User: The target is a Moritella viscosa protein annotated as "Rtx toxins and related Ca2+-binding proteins", possibly just one domain of it.

Target sequence: MKLNKQKTALALLAVTTLWGCAPTEEEKKQKEEEEKNRPSISLQSVGTITEPVNGATSFPTTVSLSKTAAAKVTVQYAITPLTASGGSDFEVKTGLIEIPAGTLNADIDVTVYGDNVDENDEKFIISLSSPTNANMGNASQVITIMA

Starting minibinder sequence: DDPLDTIIRFFYKNPNETIREELFEVALEEIKKIKKGSEKQKEKLKKVYKFFIENEKYLKKNPDYYKVLEEIEEVL

Modelled complex:
Amino acid sequence: MKLNKQKTALALLAVTTLWGCAPTEEEKKQKEEEEKNRPSISLQSVGTITEPVNGATSFPTTVSLSKTAAAKVTVQYAITPLTASGGSDFEVKTGLIEIPAGTLNADIDVTVYGDNVDENDEKFIISLSSPTNANMGNASQVITIMA
Amino acid sequence: DDPLDTIIRFFYKNPNETIREELFEVALEEIKKIKKGSEKQKEKLKKVYKFFIENEKYLKKNPDYYKVLEEIEEVL
């Protein structure tokens, strides 16, 4: 019974579209509902991390979907300076994140370097761009390195 | 690149709460610098002030928006 109603609705939609090339009101509503049902992709907040005494510390920052997607979600990321110096205070990098269909999260590994002389809080940005199969949510996070 | 120009660029790409909070931290830091009385430092604070006026819709979500504007105006 449920399957028959769904097949009937799909058949009616297909018949109405054969009359012209322009989208019908039903097709517009269906597209709008599909976009409302797409997950949003966001960087989770990190805020502040403590500078290691010496050497390097790596930690994950999480990219999350608001709900699972039926297809693989991808997004570009970049880790860029704000007041912190790339190479000296943190690792500058870019890449692609993939979240498999049916899953919610993936991590970007972030590396921060320590020295003993810095008293000022240093900041850098993680950003997202060009998502596929997801709407952009919170695209940027500022990370503060506490001395 | 100047950190202010960088953060403004990210604001126009996607203005979120984190970017708004960072802009307020920048504004407060520039106010502190101007209290030393340097005319050269005033140009950066004027740039911040103009940006705050032009983006009131998004920035007034911070409850300190009008207080920070008043503080800038007292120094300029």
């Amino acid at each position: 019974m449920k399957l028959n109603k769904q097949k009937t609705a799909l058949a009616l939609l297909a018949v109405t579209t054969l009359w012209g090339c322009a989208p019908t009101e039903e097709e517009k509503k269906q597209k709008e509902e599909e976009e409302k049902n797409r997950p949003s992709i966001s960087l989770q907040s990190v805020g502040t991390i403590t500078e290691p005494v010496n050497g390097a510390t790596s930690f994950p920052t999480t990219v999350s979907l608001s709900k699972t997607a039926a297809a693989k979600v991808t997004v570009q990321y970049a880790i860029t300076p704000l007041t912190a110096s790339g190479g000296s205070d943190f690792e500058v990098k870019t890449g692609l994140i993939e979240i498999p269909a049916g899953t919610l999260n993936a991590d970007i590994d972030v590396t921060v370097y320590g020295d003993n002389v810095d008293e000022n809080d240093e900041k850098f940005i993680i950003s997202l761009s060009s998502p596929t199969n997801a709407n952009m949510g919170n695209a940027s996070q500022v990370i503060t390195i506490m001395a | 690149d100047d950190p202010l120009d960088t953060i403004i660029r990210f604001f126009y790409k996607n203005p979120n709460e984190t970017i708004r909070e960072e802009l307020f931290e920048v504004a407060l830091e520039e106010i502190k610098k101007i209290k030393k009385g340097s005319e050269k430092q005033k140009e950066k604070l004027k740039k911040v002030y103009k940006f705050f006026i032009e983006n009131e819709k998004y920035l007034k979500k911070n409850p300190d928006y009008y207080k920070v504007l008043e503080e800038i105006e007292e120094v300029l």

Expert: All the structures and binding effects discussed here are computed predictions, not measurements.

User: Should I expect Glu22Phe, in the binder's second helix, to boost binding?

Expert: No, expect a steep decline. Glu22 lies against Val142 on a target strand, whereas the phenylalanine variant has no reliably predicted bound arrangement. An aromatic ring might seem a good partner for valine, but it may be too bulky here, and it gives up a negative charge near the target's Lys123. The starting sequence remains the working design.

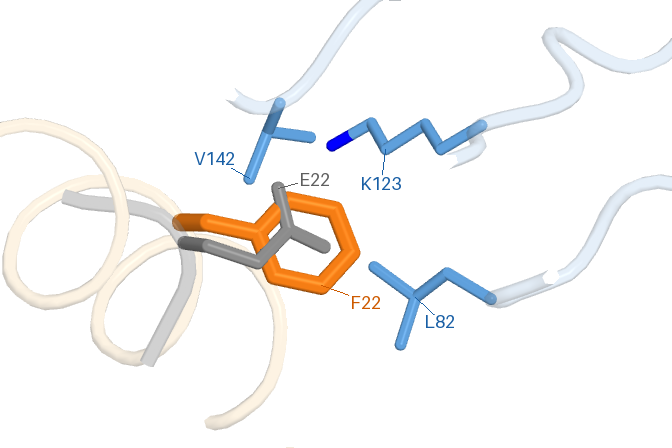
Glu22Phe overlaid on the earlier design's pose near Leu82, Lys123 and Val142, with the old side chain gray, the new one orange and target residues blue. Each close-up shows one of several predicted models, with close polar atoms joined by dashes; the description keeps to bonds found in a majority of the models.

User: Does the variant combining Ile7Val in the first helix with Glu22Lys lose affinity for the target?

Expert: Yes, a great deal of predicted affinity is lost. Ile7 only grazes the target's Leu82 and Glu22 rests on its Val142, but with both changed the model cannot place the binder with confidence. Valine shortens a hydrophobic side chain, while lysine could be repelled by the target's Lys123. Either might be responsible, and neither is kept.

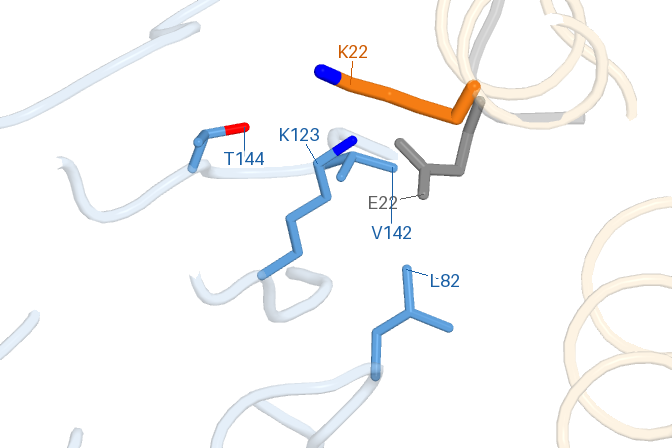
Glu22Lys overlaid on the earlier design's pose, with target residues Leu82, Lys123, Val142 and Thr144.

User: True or false: with Val26Ile in the second helix, the binder no longer binds as well as the working design.

Expert: False; it is predicted to bind better now. Val26 has no lasting contact with the target, while isoleucine reaches its Leu82, Lys123 and Val142. The extra carbon probably closes a gap, meeting the two hydrophobic residues and perhaps the nonpolar stem of the lysine. Ile26 joins the working design.

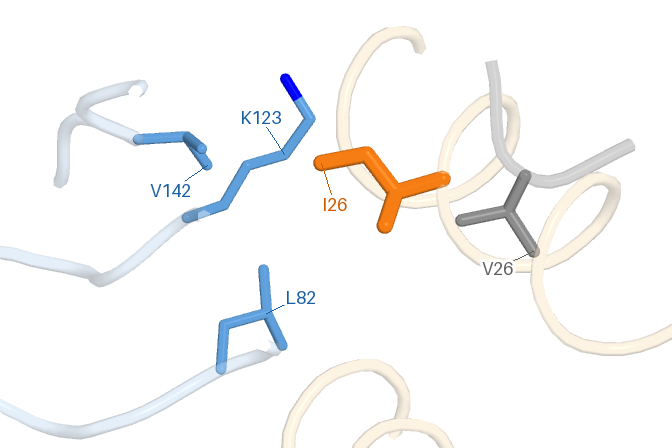
Val26Ile with target residues Leu82, Lys123 and Val142.

User: Is the Asp1Ser variant a weaker or stronger partner for the target?

Expert: Apparently neither, going by the predictions. This is the binder's N-terminal residue, and neither aspartate nor serine engages the target consistently, which may be why removing the charge matters so little. Asp1 stays.

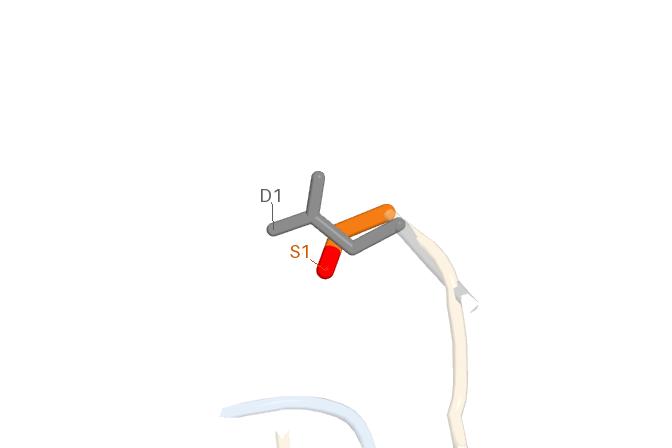
Asp1Ser, with no target residue close enough to be drawn.

User: Should I expect Phe10Tyr in the first helix, together with Glu30Asn in the second, to boost binding?

Expert: No, expect a large drop. In the working design, Phe10 sits on the target's Thr80, Ile125 and Ser127, and Glu30 leans on its Thr83. The variant has no dependable docked position. Tyrosine may bury a hydroxyl without a hydrogen-bond partner, or asparagine may be too short to replace glutamate, but the two effects cannot be separated. Both mutations are dropped.

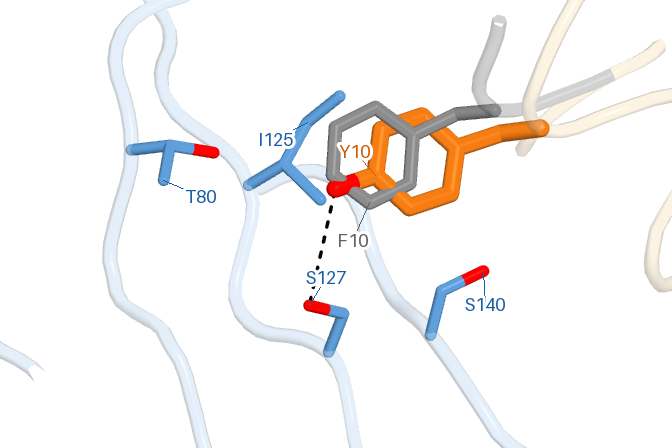
Phe10Tyr with target residues Thr80, Ile125, Ser127 and Ser140.

User: Does the Glu30Lys variant lose affinity?

Expert: Yes, predicted affinity is lost. Glutamate rests against Thr83 in a target loop, but lysine hardly reaches it. The first helix loosens too: the binder's Pro3 loses the target's Leu82 and Thr83, and its Thr6 loses Leu82. This suggests that the charge reversal shifts how the binder sits on the whole loop. Glu30 is retained.

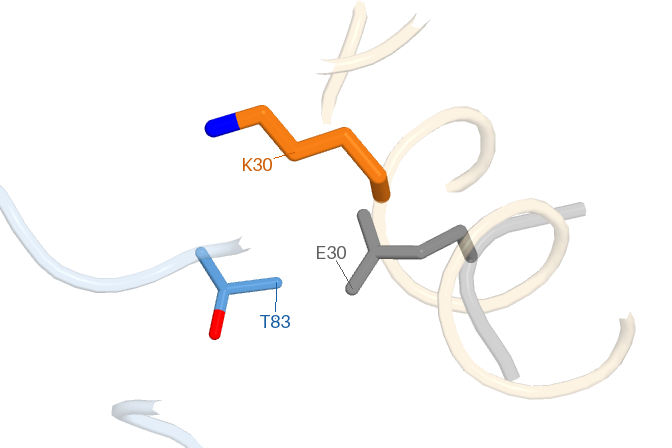
Glu30Lys with target residue Thr83.

User: True or false: with Ile7Phe, the binder no longer binds as well as the working design.

Expert: True, it is predicted to bind much less well. In the working design Ile7 nestles against the target's Leu82, while with phenylalanine no convincing complex emerges. Both side chains are hydrophobic, so shape is the likelier problem: a broad, rigid ring may not fit where the branched chain does. Ile7 stays.

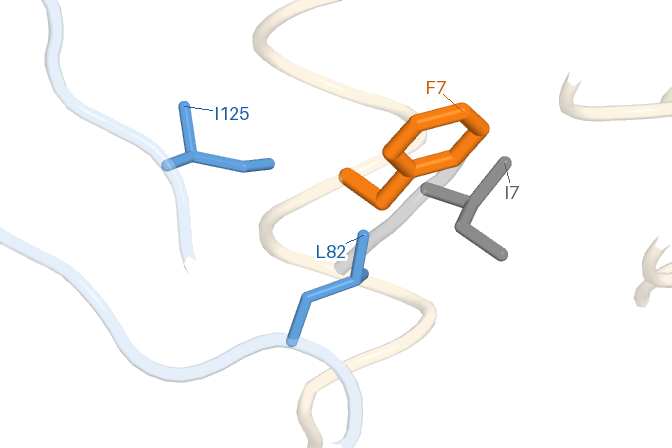
Ile7Phe overlaid on the earlier design's pose, with target residues Leu82 and Ile125.

User: Is the Phe10Thr variant a weaker or stronger partner?

Expert: Weaker, it appears from the modelling. Phenylalanine spans Thr80, Ile125 and Ser127 on the target's strands, whereas threonine holds on to Ile125 alone. The binder's Pro3 also slips off the target's Leu82. A small, partly polar side chain probably covers too little of this surface, so Phe10 is kept.

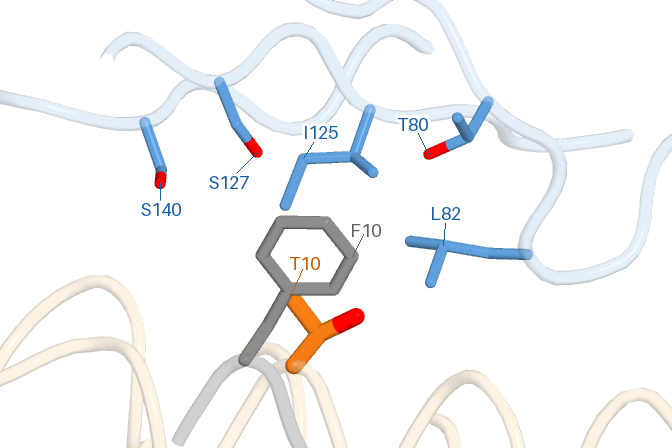
Phe10Thr with target residues Thr80, Leu82, Ile125, Ser127 and Ser140.

User: Should I expect Asn14Asp, in the loop between the binder's first two helices, to boost binding?

Expert: Yes, the predictions make a boost likely. Asparagine and aspartate both hydrogen-bond to the target's Ser140, including its backbone, so the contacts alone do not explain the gain. One possibility is that a charged carboxylate of nearly the same shape accepts those hydrogen bonds more strongly. Asp14 is carried forward alongside Ile26.

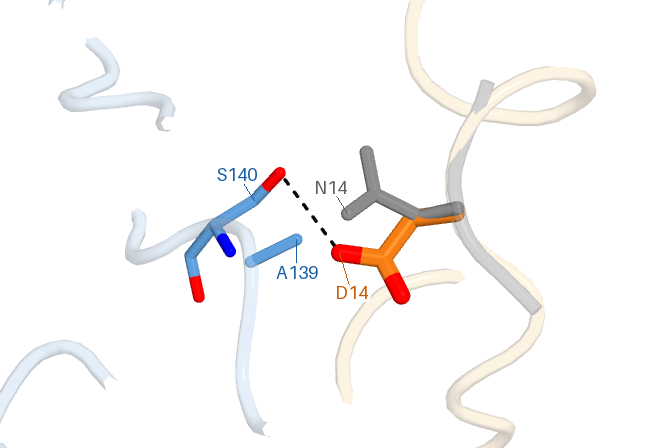
Asn14Asp with target residues Ala139 and Ser140.

User: Does the Pro3Met variant, altered at the start of the first helix, lose affinity?

Expert: Yes, the computed loss is large. Proline and methionine both touch the target's Leu82, so the contacts offer no clear reason. Proline restricts the backbone and often suits the first turn of a helix, and flexible methionine may not hold that geometry. Pro3 stays.

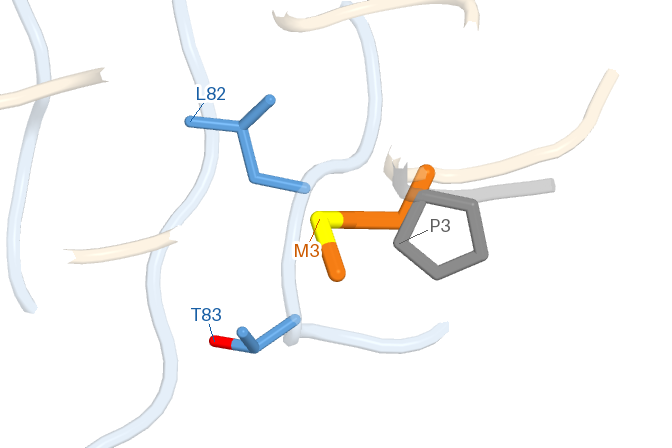
Pro3Met with target residues Leu82 and Thr83.

User: True or false: with Phe10Met, the binder no longer binds as well as the working design.

Expert: True, it is expected to bind less well. Methionine keeps phenylalanine's contacts with the target's Thr80 and Ile125 but misses Ser127. Taken with the threonine result, this suggests that the site prefers a broad, flat ring and that hydrophobicity alone is not enough. Phe10 remains.

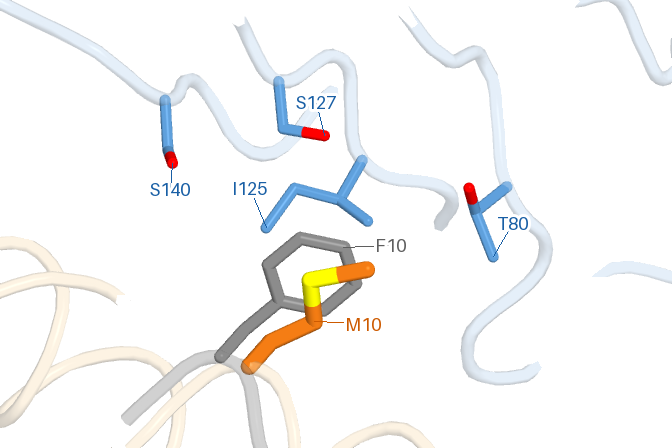
Phe10Met with target residues Thr80, Ile125, Ser127 and Ser140.

User: Is the variant with Ile19Phe in the second helix and Lys47Arg in the third a weaker or stronger partner?

Expert: Stronger, it appears in the predictions. Ile19 touches the target's Ser140 and Gln141, and phenylalanine keeps these while extending to Ile125 and Val142. Binder position 47 has no persistent target contact as either lysine or arginine. The ring's added hydrophobic coverage is a plausible explanation, though no variant separates the two mutations. Both enter the working design.

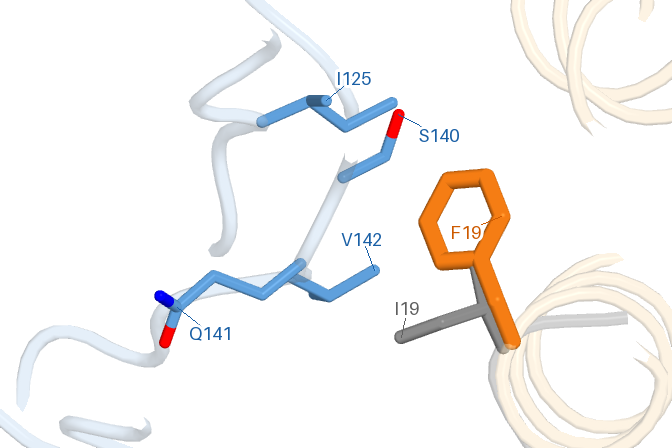
Ile19Phe with target residues Ile125, Ser140, Gln141 and Val142.

User: Should I expect Pro3Phe to boost binding?

Expert: No, expect a sharp decline. In the current working design, Pro3 meets the target's Leu82 and Thr83, while phenylalanine meets only Leu82. As with methionine, a larger hydrophobic group seems a poor substitute for proline's compact ring and constrained backbone. The mutation is not adopted.

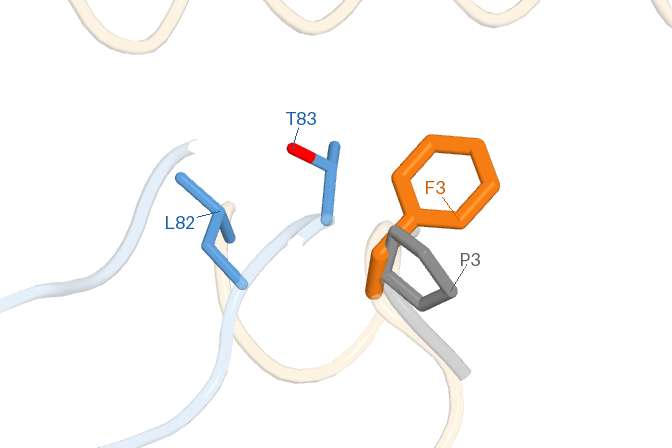
Pro3Phe with target residues Leu82 and Thr83.

User: Does the Pro3Asp variant lose affinity?

Expert: Yes, predicted affinity falls heavily. Proline's fit against the target's Leu82 and Thr83 gives way to a complex too uncertain to assign contacts. A charge beside leucine may be unfavorable, but since nonpolar replacements also fare badly, the loss of proline itself is the simpler inference. Pro3 is kept.

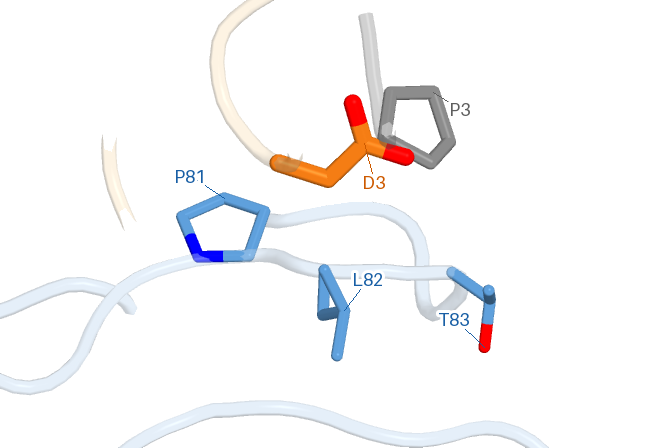
Pro3Asp overlaid on the earlier design's pose, with target residues Pro81, Leu82 and Thr83.

User: True or false: with Asn16Tyr, in the loop before the second helix, plus Glu22Arg, the binder no longer binds as well as the working design.

Expert: True, its modelled binding is far weaker. Beforehand, Asn16 just brushes the target's Asn138 and Glu22 lies on its Val142; afterward, the binder's placement is unreliable. Every variant that replaces Glu22 fares badly, which would fit a need for its shape or negative charge, but the bulky tyrosine could also be responsible here. Neither mutation is kept.

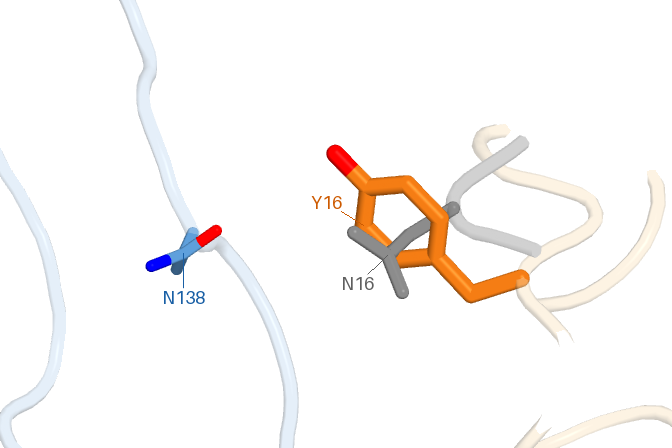
Asn16Tyr overlaid on the earlier design's pose, with target residue Asn138.

User: Is the Asp14Leu variant a weaker or stronger partner?

Expert: Weaker, the modelling suggests. Leucine's side chain cannot form aspartate's hydrogen bonds to the target's Ser140 and only skims that residue. The binder's Asn16 gains a hydrogen bond to the target's Asn138, apparently too little to compensate. Position 14 seems to need a hydrogen-bond acceptor, and Asp14 stays.

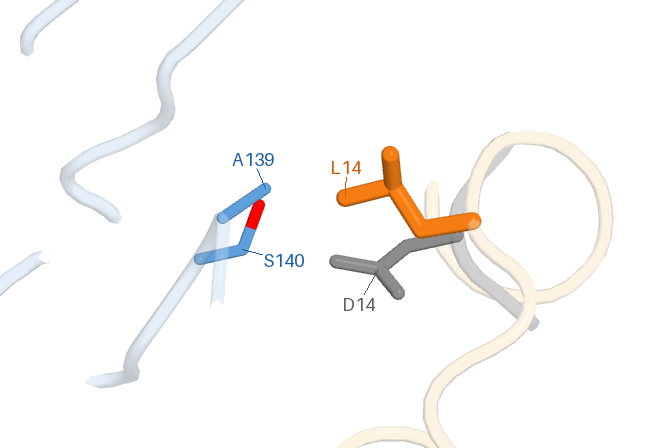
Asp14Leu with target residues Ala139 and Ser140.

User: Should I expect Phe19Tyr to boost binding?

Expert: No, expect a major decline. Phe19 covers the target's Ile125, Ser140, Gln141 and Val142, but the tyrosine variant yields no trustworthy bound structure. The only difference is a hydroxyl, which may crowd the site or lose its contact with water without finding a new partner. Phe19 is retained.

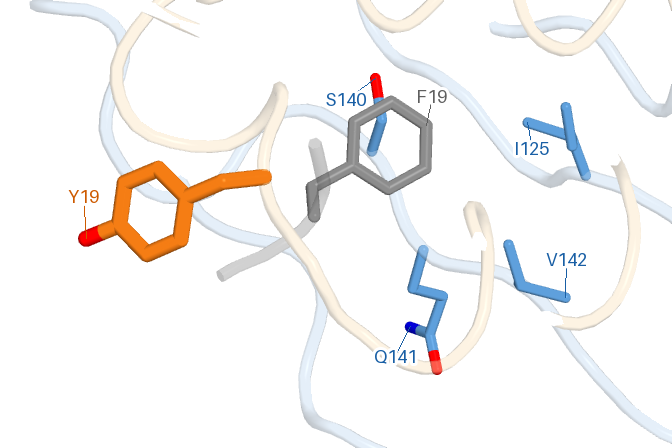
Phe19Tyr overlaid on the earlier design's pose, with target residues Ile125, Ser140, Gln141 and Val142.

User: Which design is best overall?

Expert: It is the working design carrying Asn14Asp, Ile19Phe, Val26Ile and Lys47Arg. It is predicted to bind far better than the starting sequence, and its interface is modelled with confidence.

Final sequence: DDPLDTIIRFFYKDPNETFREELFEIALEEIKKIKKGSEKQKEKLKRVYKFFIENEKYLKKNPDYYKVLEEIEEVL

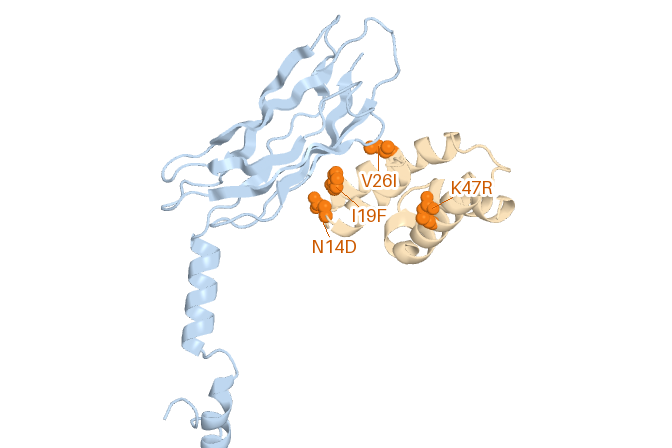
The whole final complex, with the target pale blue, the binder pale orange and the side chains that differ from the start shown as orange spheres.

User: What does this target want from a binder?

Expert: The predictions favor closely fitted nonpolar side chains across the target's strands and its Leu82 loop, with a polar anchor at its Ser140.

In the binder's first helix, they favor proline at position 3 against the target's Leu82 and Thr83, isoleucine at 7 against Leu82, and phenylalanine at 10 over Thr80 and Ile125. The binder's Thr6 also touches Leu82, though no variant changes it. In the following loop, aspartate at 14 is preferred for hydrogen bonding to the target's Ser140.

In the second helix, they favor phenylalanine at 19, across the target's Ile125 and its Ser140 to Val142 stretch, although that gain comes paired with Lys47Arg. Isoleucine at 26 bridges the target's Leu82, Lys123 and Val142. Glutamates at 22 and 30, against its Val142 and Thr83 respectively, are worth keeping.

The predictions argue against replacing Pro3, putting phenylalanine at 7 or 22, or using threonine or methionine at 10, leucine at 14, tyrosine at 19 or lysine at 30. Tyrosine at 10 and positive charges at 22 are also suspect, but appear only alongside other mutations. Added bulk seems to help where it reaches uncovered hydrophobic surface, and to hurt where the existing side chain already fits.